Fitting a helical minibinder to a hydrophobic patch

Exposed aromatic and aliphatic side chains pose a problem of shape: a binder must cover them closely enough to exclude water without crowding them, while accommodating the charges nearby. The site here is such a patch, formed by a helix and neighboring loops of a polyketide cyclase/dehydrase/lipid transport protein from Actinomycetes. The binder has 66 residues and faces it with helices 1 and 3.

Target sequence: MPRFDVRARSSAPPPTIQRLLIDVTTWPNWQSFDSVEAIPSADNAWALRKRRVRTDIEIVDIVAYRGIGYTALRLVGMREYRADISLTPHPTEGTDIRWQATFTPKLAVLGQFWEWYLSRSMRRVVHSLARYAEL

Starting binder sequence: SNDEEAKRALIIIIRALISGRSEEAARLLRQLRERLQGRVSPLIAEVMNIVATLIREAQEAQRAAQ

The two are predicted to dock like this:
């Protein structure tokens, strides 16, 4: 099953990072989205735009100061997508961030490309989150 | 169909790119775009755009290493 599993360490404590994850309006500040809007027909769903491409997500799980789970309601090239972001306090200071997902590409023949591409892209994103949380 | 032709070509282009043959990948993508002239599904078009960006990045990295 196609998947990614990327990690970064931040000096920020888990509650700081959790707030950035839960408030999807912050995601353009540390991801390469241009804008974000709430989707009014669902309780915790958000439309993220980059140029002409729209990605819709829904946060489906929130574990207090320990992470979130979200699904894609709309993601180009994917039939199904589920991600889980885990925040583990570091024993001395800071947080270990783990962002993992499983997905089903619409074009199964390109599954290895999607896995390689998302792993590469999301590694950059999780490191950007870690640095942004420290500001 | 144009989409099936694009899928077959993209597998070859992506293999070339991952193998470090970025100039070959660029040539193949250019030829594919010329043949199909954008007459592909939005999904295929998005993959082609992603691959084009990755090729440009690879070419820039090779020039910087020289």
């Amino acid at each position: 099953m196609p998947r990614f599993d990327v990690r970064a360490r931040s000096s920020a404590p888990p509650p700081t990072i959790q707030r950035l994850l839960i408030d999807v309006t912050t995601w353009p500040n540390w991801q390469s989205f241009d804008s974000v809007e709430a989707i009014p027909s669902a309780d915790n769903a958000w439309a993220l735009r980059k140029r002409r491409v729209r990605t819709d997500i829904e946060i489906v799980d929130i574990v207090a100061y320990r992470g979130i789970g979200y699904t894609a309601l709309r993601l180009v090239g994917m039939r199904e997508y589920r991600a889980d972001i885990s925040l583990t306090p570091h024993p001395t200071e800071g947080t270990d961030i783990r962002w993992q997902a499983t997905f089903t590409p619409k074009l199964a023949v390109l599954g290895q490309f999607w896995e390689w591409y998302l792993s590469r892209s999301m590694r950059r994103v999780v490191h950007s989150l870690a640095r942004y949380a420290e500001l | 169909s144009n989409d099936e032709e694009a899928k077959r070509a993209l597998i070859i282009i992506i293999r070339a790119l991952i193998s470090g043959r970025s100039e070959e990948a660029a040539r193949l993508l250019r030829q594919l775009r010329e043949r199909l002239q954008g007459r592909v599904s939005p999904l295929i078009a998005e993959v082609m755009n992603i691959v084009a960006t990755l090729i440009r990045e690879a070419q820039e990295a090779q020039r910087a290493a020289q």

All structures and shifts in binding described here come from computation, not experiment. Each step mutates the current lead, the best design so far, and is judged against it. Residues belong to the binder unless marked as the target's.

1. I50->F changes a helix 3 isoleucine that rests against target W114 and Y117. Predicted affinity increases sharply, and the variant becomes the current lead. Phenylalanine keeps both partners and also reaches target V76, so the larger ring probably helps by bridging the target's helix and the adjacent loop.

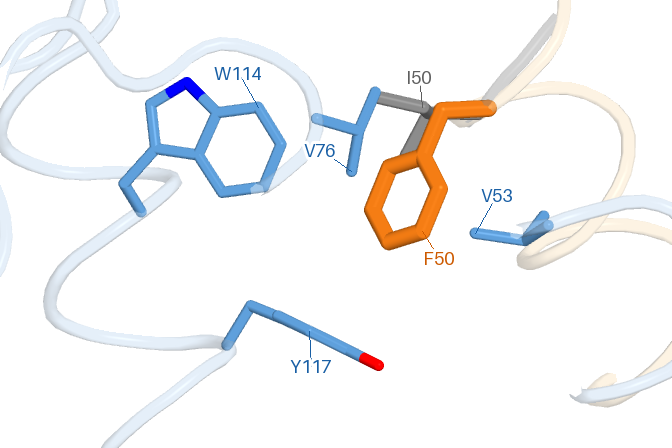
I50->F near target V76, W114 and Y117, with the old side chain in gray overlaid on the new pose, the new one in orange and target residues in blue. Each close-up shows one of several predicted models, with close polar atoms joined by dashes; the text follows the consensus of the predictions, so the two can differ.

2. V47->G removes a helix 3 side chain that contacts target L107. This is expected to reduce affinity greatly, so valine stays. Glycine only grazes L107, and the salt bridge from E57 to target K50 disappears. Lost packing and glycine's tendency to loosen helices may both contribute.

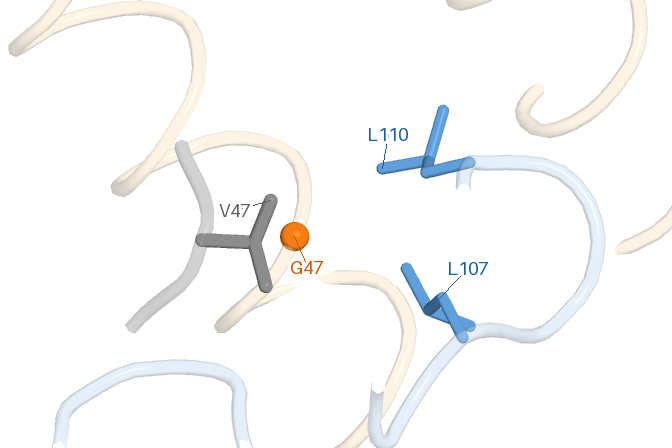
V47->G beside target L107 and L110.

3. L54->G, farther along helix 3, takes away a leucine lying against target F113 and Y117. Predicted affinity decreases, and the mutation is dropped. Glycine just brushes target W116 and Y117. L17 now meets target F113 and W116, but I44 and V47 lose target L107, suggesting a shift that costs more than it returns.

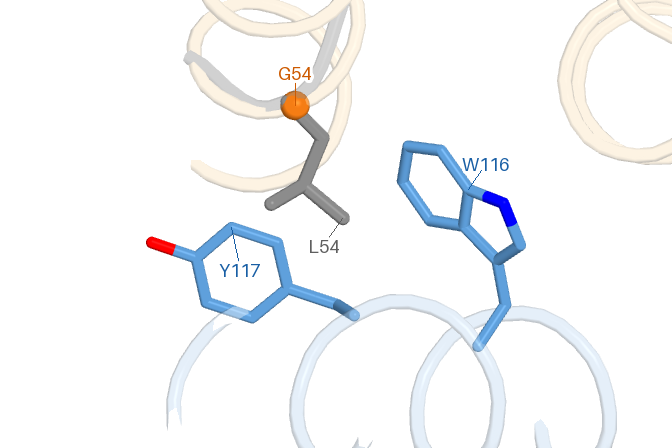
L54->G overlaid on the new pose, with target W116 and Y117.

4. I14->V shortens a helix 1 residue that touches target L110 and F113. A large increase in predicted affinity makes this the current lead. Valine keeps F113 and releases L110. The smaller side chain may let the surfaces settle together more comfortably, though the contacts alone do not explain so large a gain.

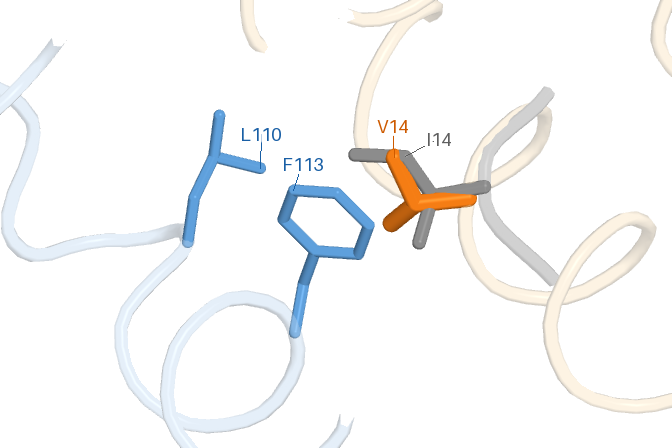
I14->V beside target L110 and F113.

5. V47->G, now alongside V14, again removes the valine facing target L107. Predicted affinity falls steeply, and the current lead stands. Little contact with L107 remains, while E46 loses target V76 and F50 loses target Y117. The disturbance appears to spread along helix 3.

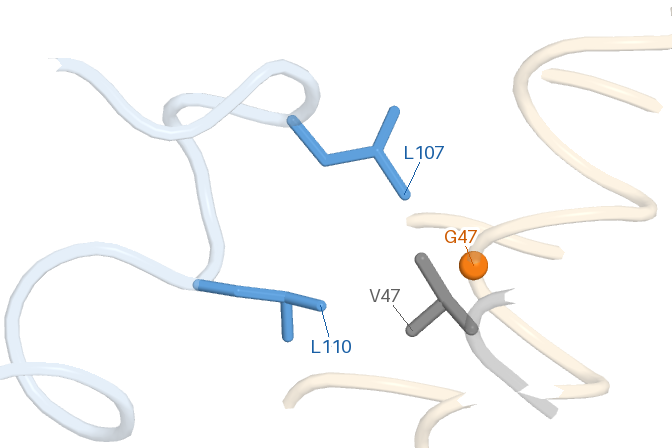
V47->G with target L107 and L110.

6. L54->G is also repeated alongside V14, removing the leucine that covers target F113 and Y117. Predicted affinity is about unchanged, and leucine is retained. Glycine skims target W116 and Y117, while L17 gains target F113 and W116 and L10 gains target L110. Helix 1 plausibly compensates, this time without any loss at target L107.

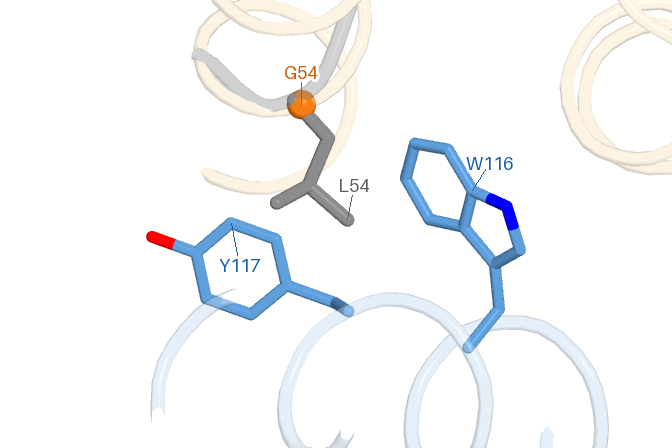
L54->G near target W116 and Y117, overlaid on the new pose.

7. V51->I enlarges a helix 3 residue that sits against target F113. The mutation is expected to enhance affinity and is carried forward. Isoleucine has the same partner, so its extra carbon probably improves the fit against that ring.

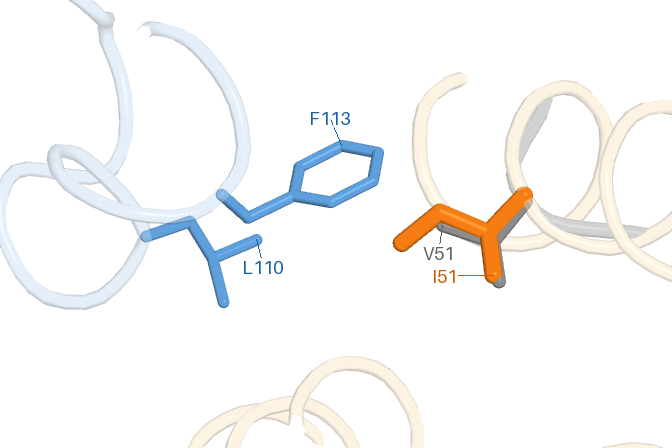
V51->I beside target L110 and F113.

8. L43->P, I44->Q and V47->I together alter helix 3 residues that all touch target L107, with L43 also meeting target K106. Predicted affinity decreases, and none is kept. P43 retains only K106, Q44 stays on L107, and I47 moves to target L110 and W114. E46 gains a hydrogen bond to the backbone of target G77, but I51 loses target F113. Proline may distort the helix, although the mutations' effects cannot be separated.

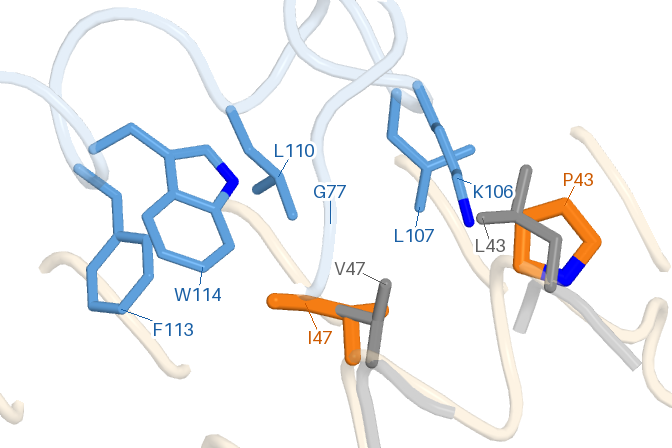
V47->I and L43->P among target K106, L107, L110 and W114.

9. I18->Y puts an aromatic ring on helix 1 where isoleucine contacts target W116. This is expected to reduce affinity, so isoleucine remains. Tyrosine keeps W116 and adds target F113. The added contact does not account for the decline; perhaps the rigid ring fits awkwardly.

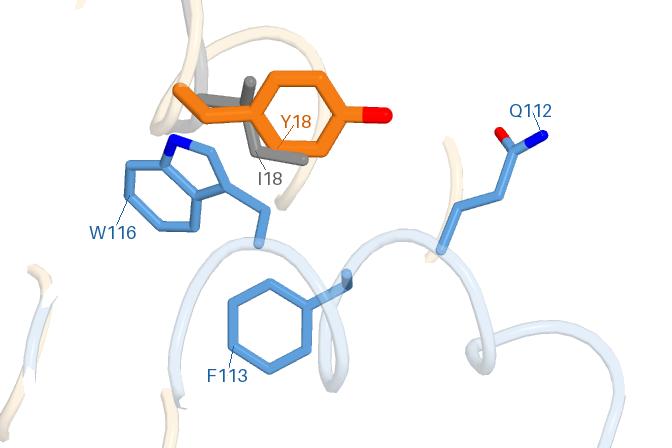
I18->Y near target Q112, F113 and W116.

10. V14->I restores the starting residue where valine rests on target F113. Predicted affinity decreases sharply, and V14 stays. Isoleucine again touches target L110 as well as F113. This mirrors step 4 and strengthens the inference that even one extra carbon is too much here.

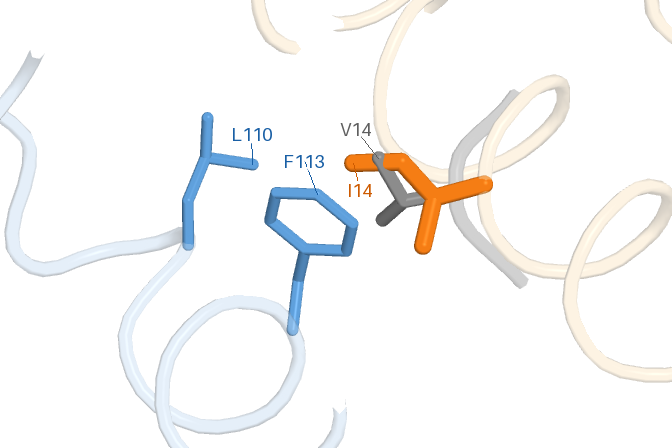
V14->I beside target L110 and F113.

11. V47->G strips the side chain facing target L107, now with I51 a helical turn away. The predicted loss of affinity is large, and valine is kept. Glycine scarcely reaches L107. New contacts elsewhere, including a salt bridge from E46 to target K106, apparently cannot make up for the valine in this setting.

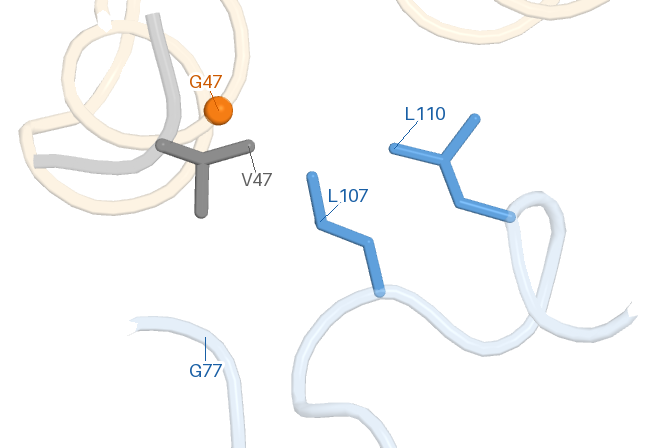
V47->G near target G77, L107 and L110.

12. L10->A, V14->L and E57->K span both contact helices. Beforehand, L10 grazes target L110, V14 meets target F113, and E57 forms a salt bridge with target K50. The set is expected to reduce affinity greatly and is discarded. A10 has no stable partner, L14 stays on F113, and K57 brings positive charge close to the target lysine. I11 and I51 also lose their packing. Repulsion, crowding at position 14 and lost hydrophobic cover are all plausible causes, but none is isolated.

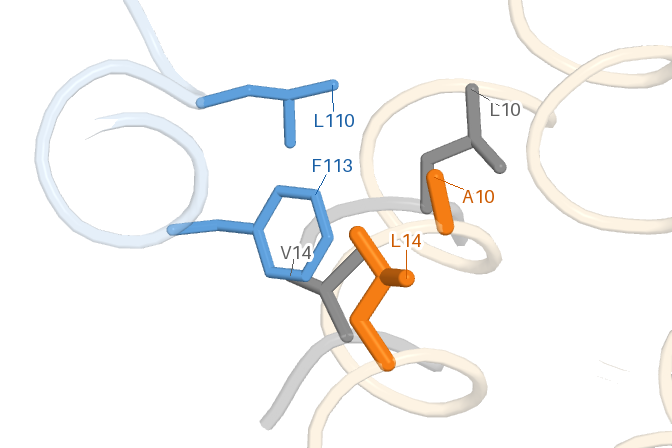
V14->L and L10->A with target L110 and F113.

13. I11->K introduces a charge on helix 1 where isoleucine touches target V109. Predicted affinity holds roughly steady, and the current lead keeps I11. Lysine still lies against V109, now joined by K7. Its long hydrocarbon stem can probably supply the contact while its charged tip stays in water.

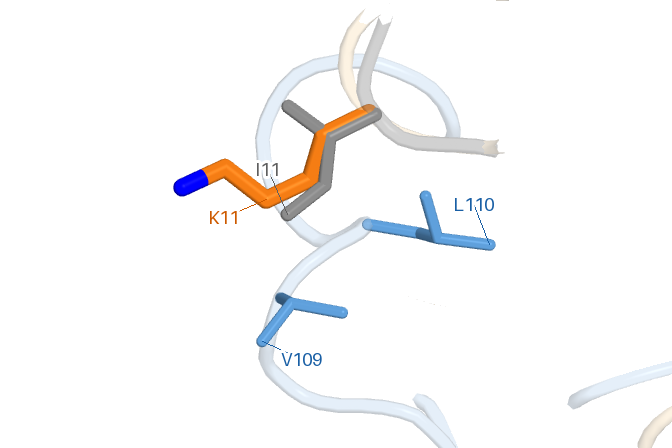
I11->K beside target V109 and L110.

14. F50->D swaps the ring contacting target V76, W114 and Y117 for a small acid. There is little change in predicted affinity, and F50 stays. Aspartate leaves the aromatics but keeps V76, hydrogen-bonds to the backbone of target G77 and forms a salt bridge with target K106. These polar interactions, with added helix 1 contacts, seem to offset the lost ring.

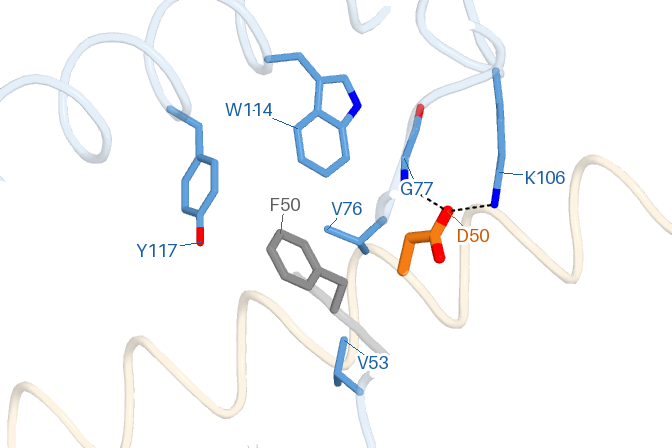
F50->D among target V76, G77, K106, W114 and Y117.

15. I51->M replaces the branched residue on target F113 with a longer, flexible one. Predicted affinity drops steeply, leaving the current lead in place. Methionine still touches F113, so the contacts offer no explanation. The compact, beta-branched shape shared by valine and isoleucine may suit this space better.

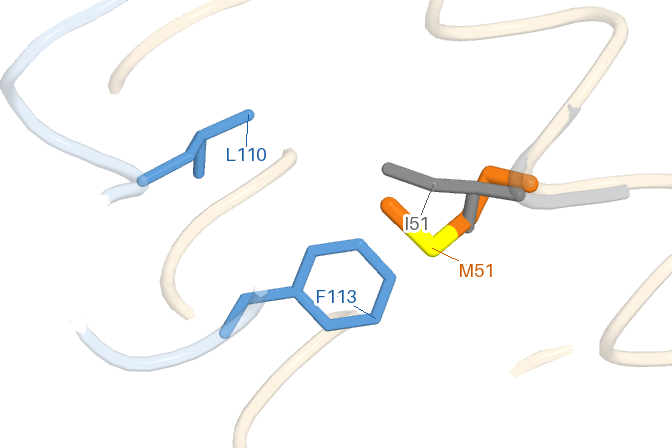
I51->M beside target L110 and F113.

16. V47->G, I51->V and L54->G trim successive turns of helix 3, where V47 meets target L107, I51 meets target F113, and L54 meets target F113 and Y117. Predicted affinity increases, and all three are carried forward. The glycines touch the target only lightly, but V51 reaches target L110 as well as F113, L17 gains target F113 and W116, and K7 gains target V109. No single substitution among these was favorable in earlier comparisons, so together they may create a flatter face that seats differently.

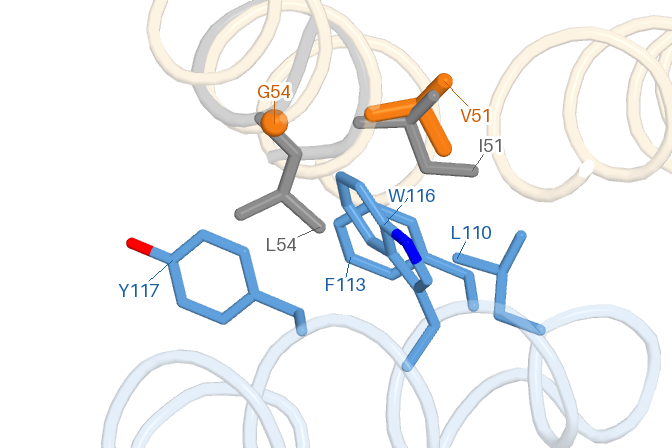
I51->V and L54->G overlaid on the new pose, with target L110, F113, W116 and Y117.

The design from step 16 is the best overall, differing from the start by I14->V, V47->G, I50->F and L54->G. Its predicted affinity is far higher than the starting binder's, and its interface is modelled with confidence.

Final binder sequence: SNDEEAKRALIIIVRALISGRSEEAARLLRQLRERLQGRVSPLIAEGMNFVATGIREAQEAQRAAQ

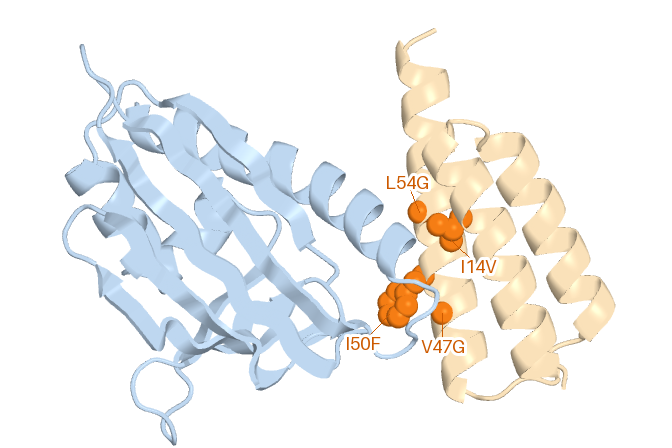
The whole final complex, with the target in pale blue, the binder in pale orange and side chains that differ from the start as orange spheres.

The predictions favor a closely fitted hydrophobic face centered on target F113, which V14, L17, F50 and V51 surround. Position 14 does best with valine, and position 51 with a beta-branched residue. At position 50, phenylalanine is much preferred to isoleucine, though aspartate does about as well through polar contacts. Around this center, L43 and I44 cover target L107, L17 and I18 cover target W116, and position 11 accepts isoleucine or lysine against target V109. E57 ends up hydrogen-bonded to target Y117.

The predictions argue against extra bulk at 14, tyrosine at 18 and methionine at 51. Proline at 43 and lysine at 57 are suspect, but appear only in combinations. Glycine at 47 is consistently costly alone and is favored only together with V51 and G54, so these helix 3 positions are best chosen as one surface.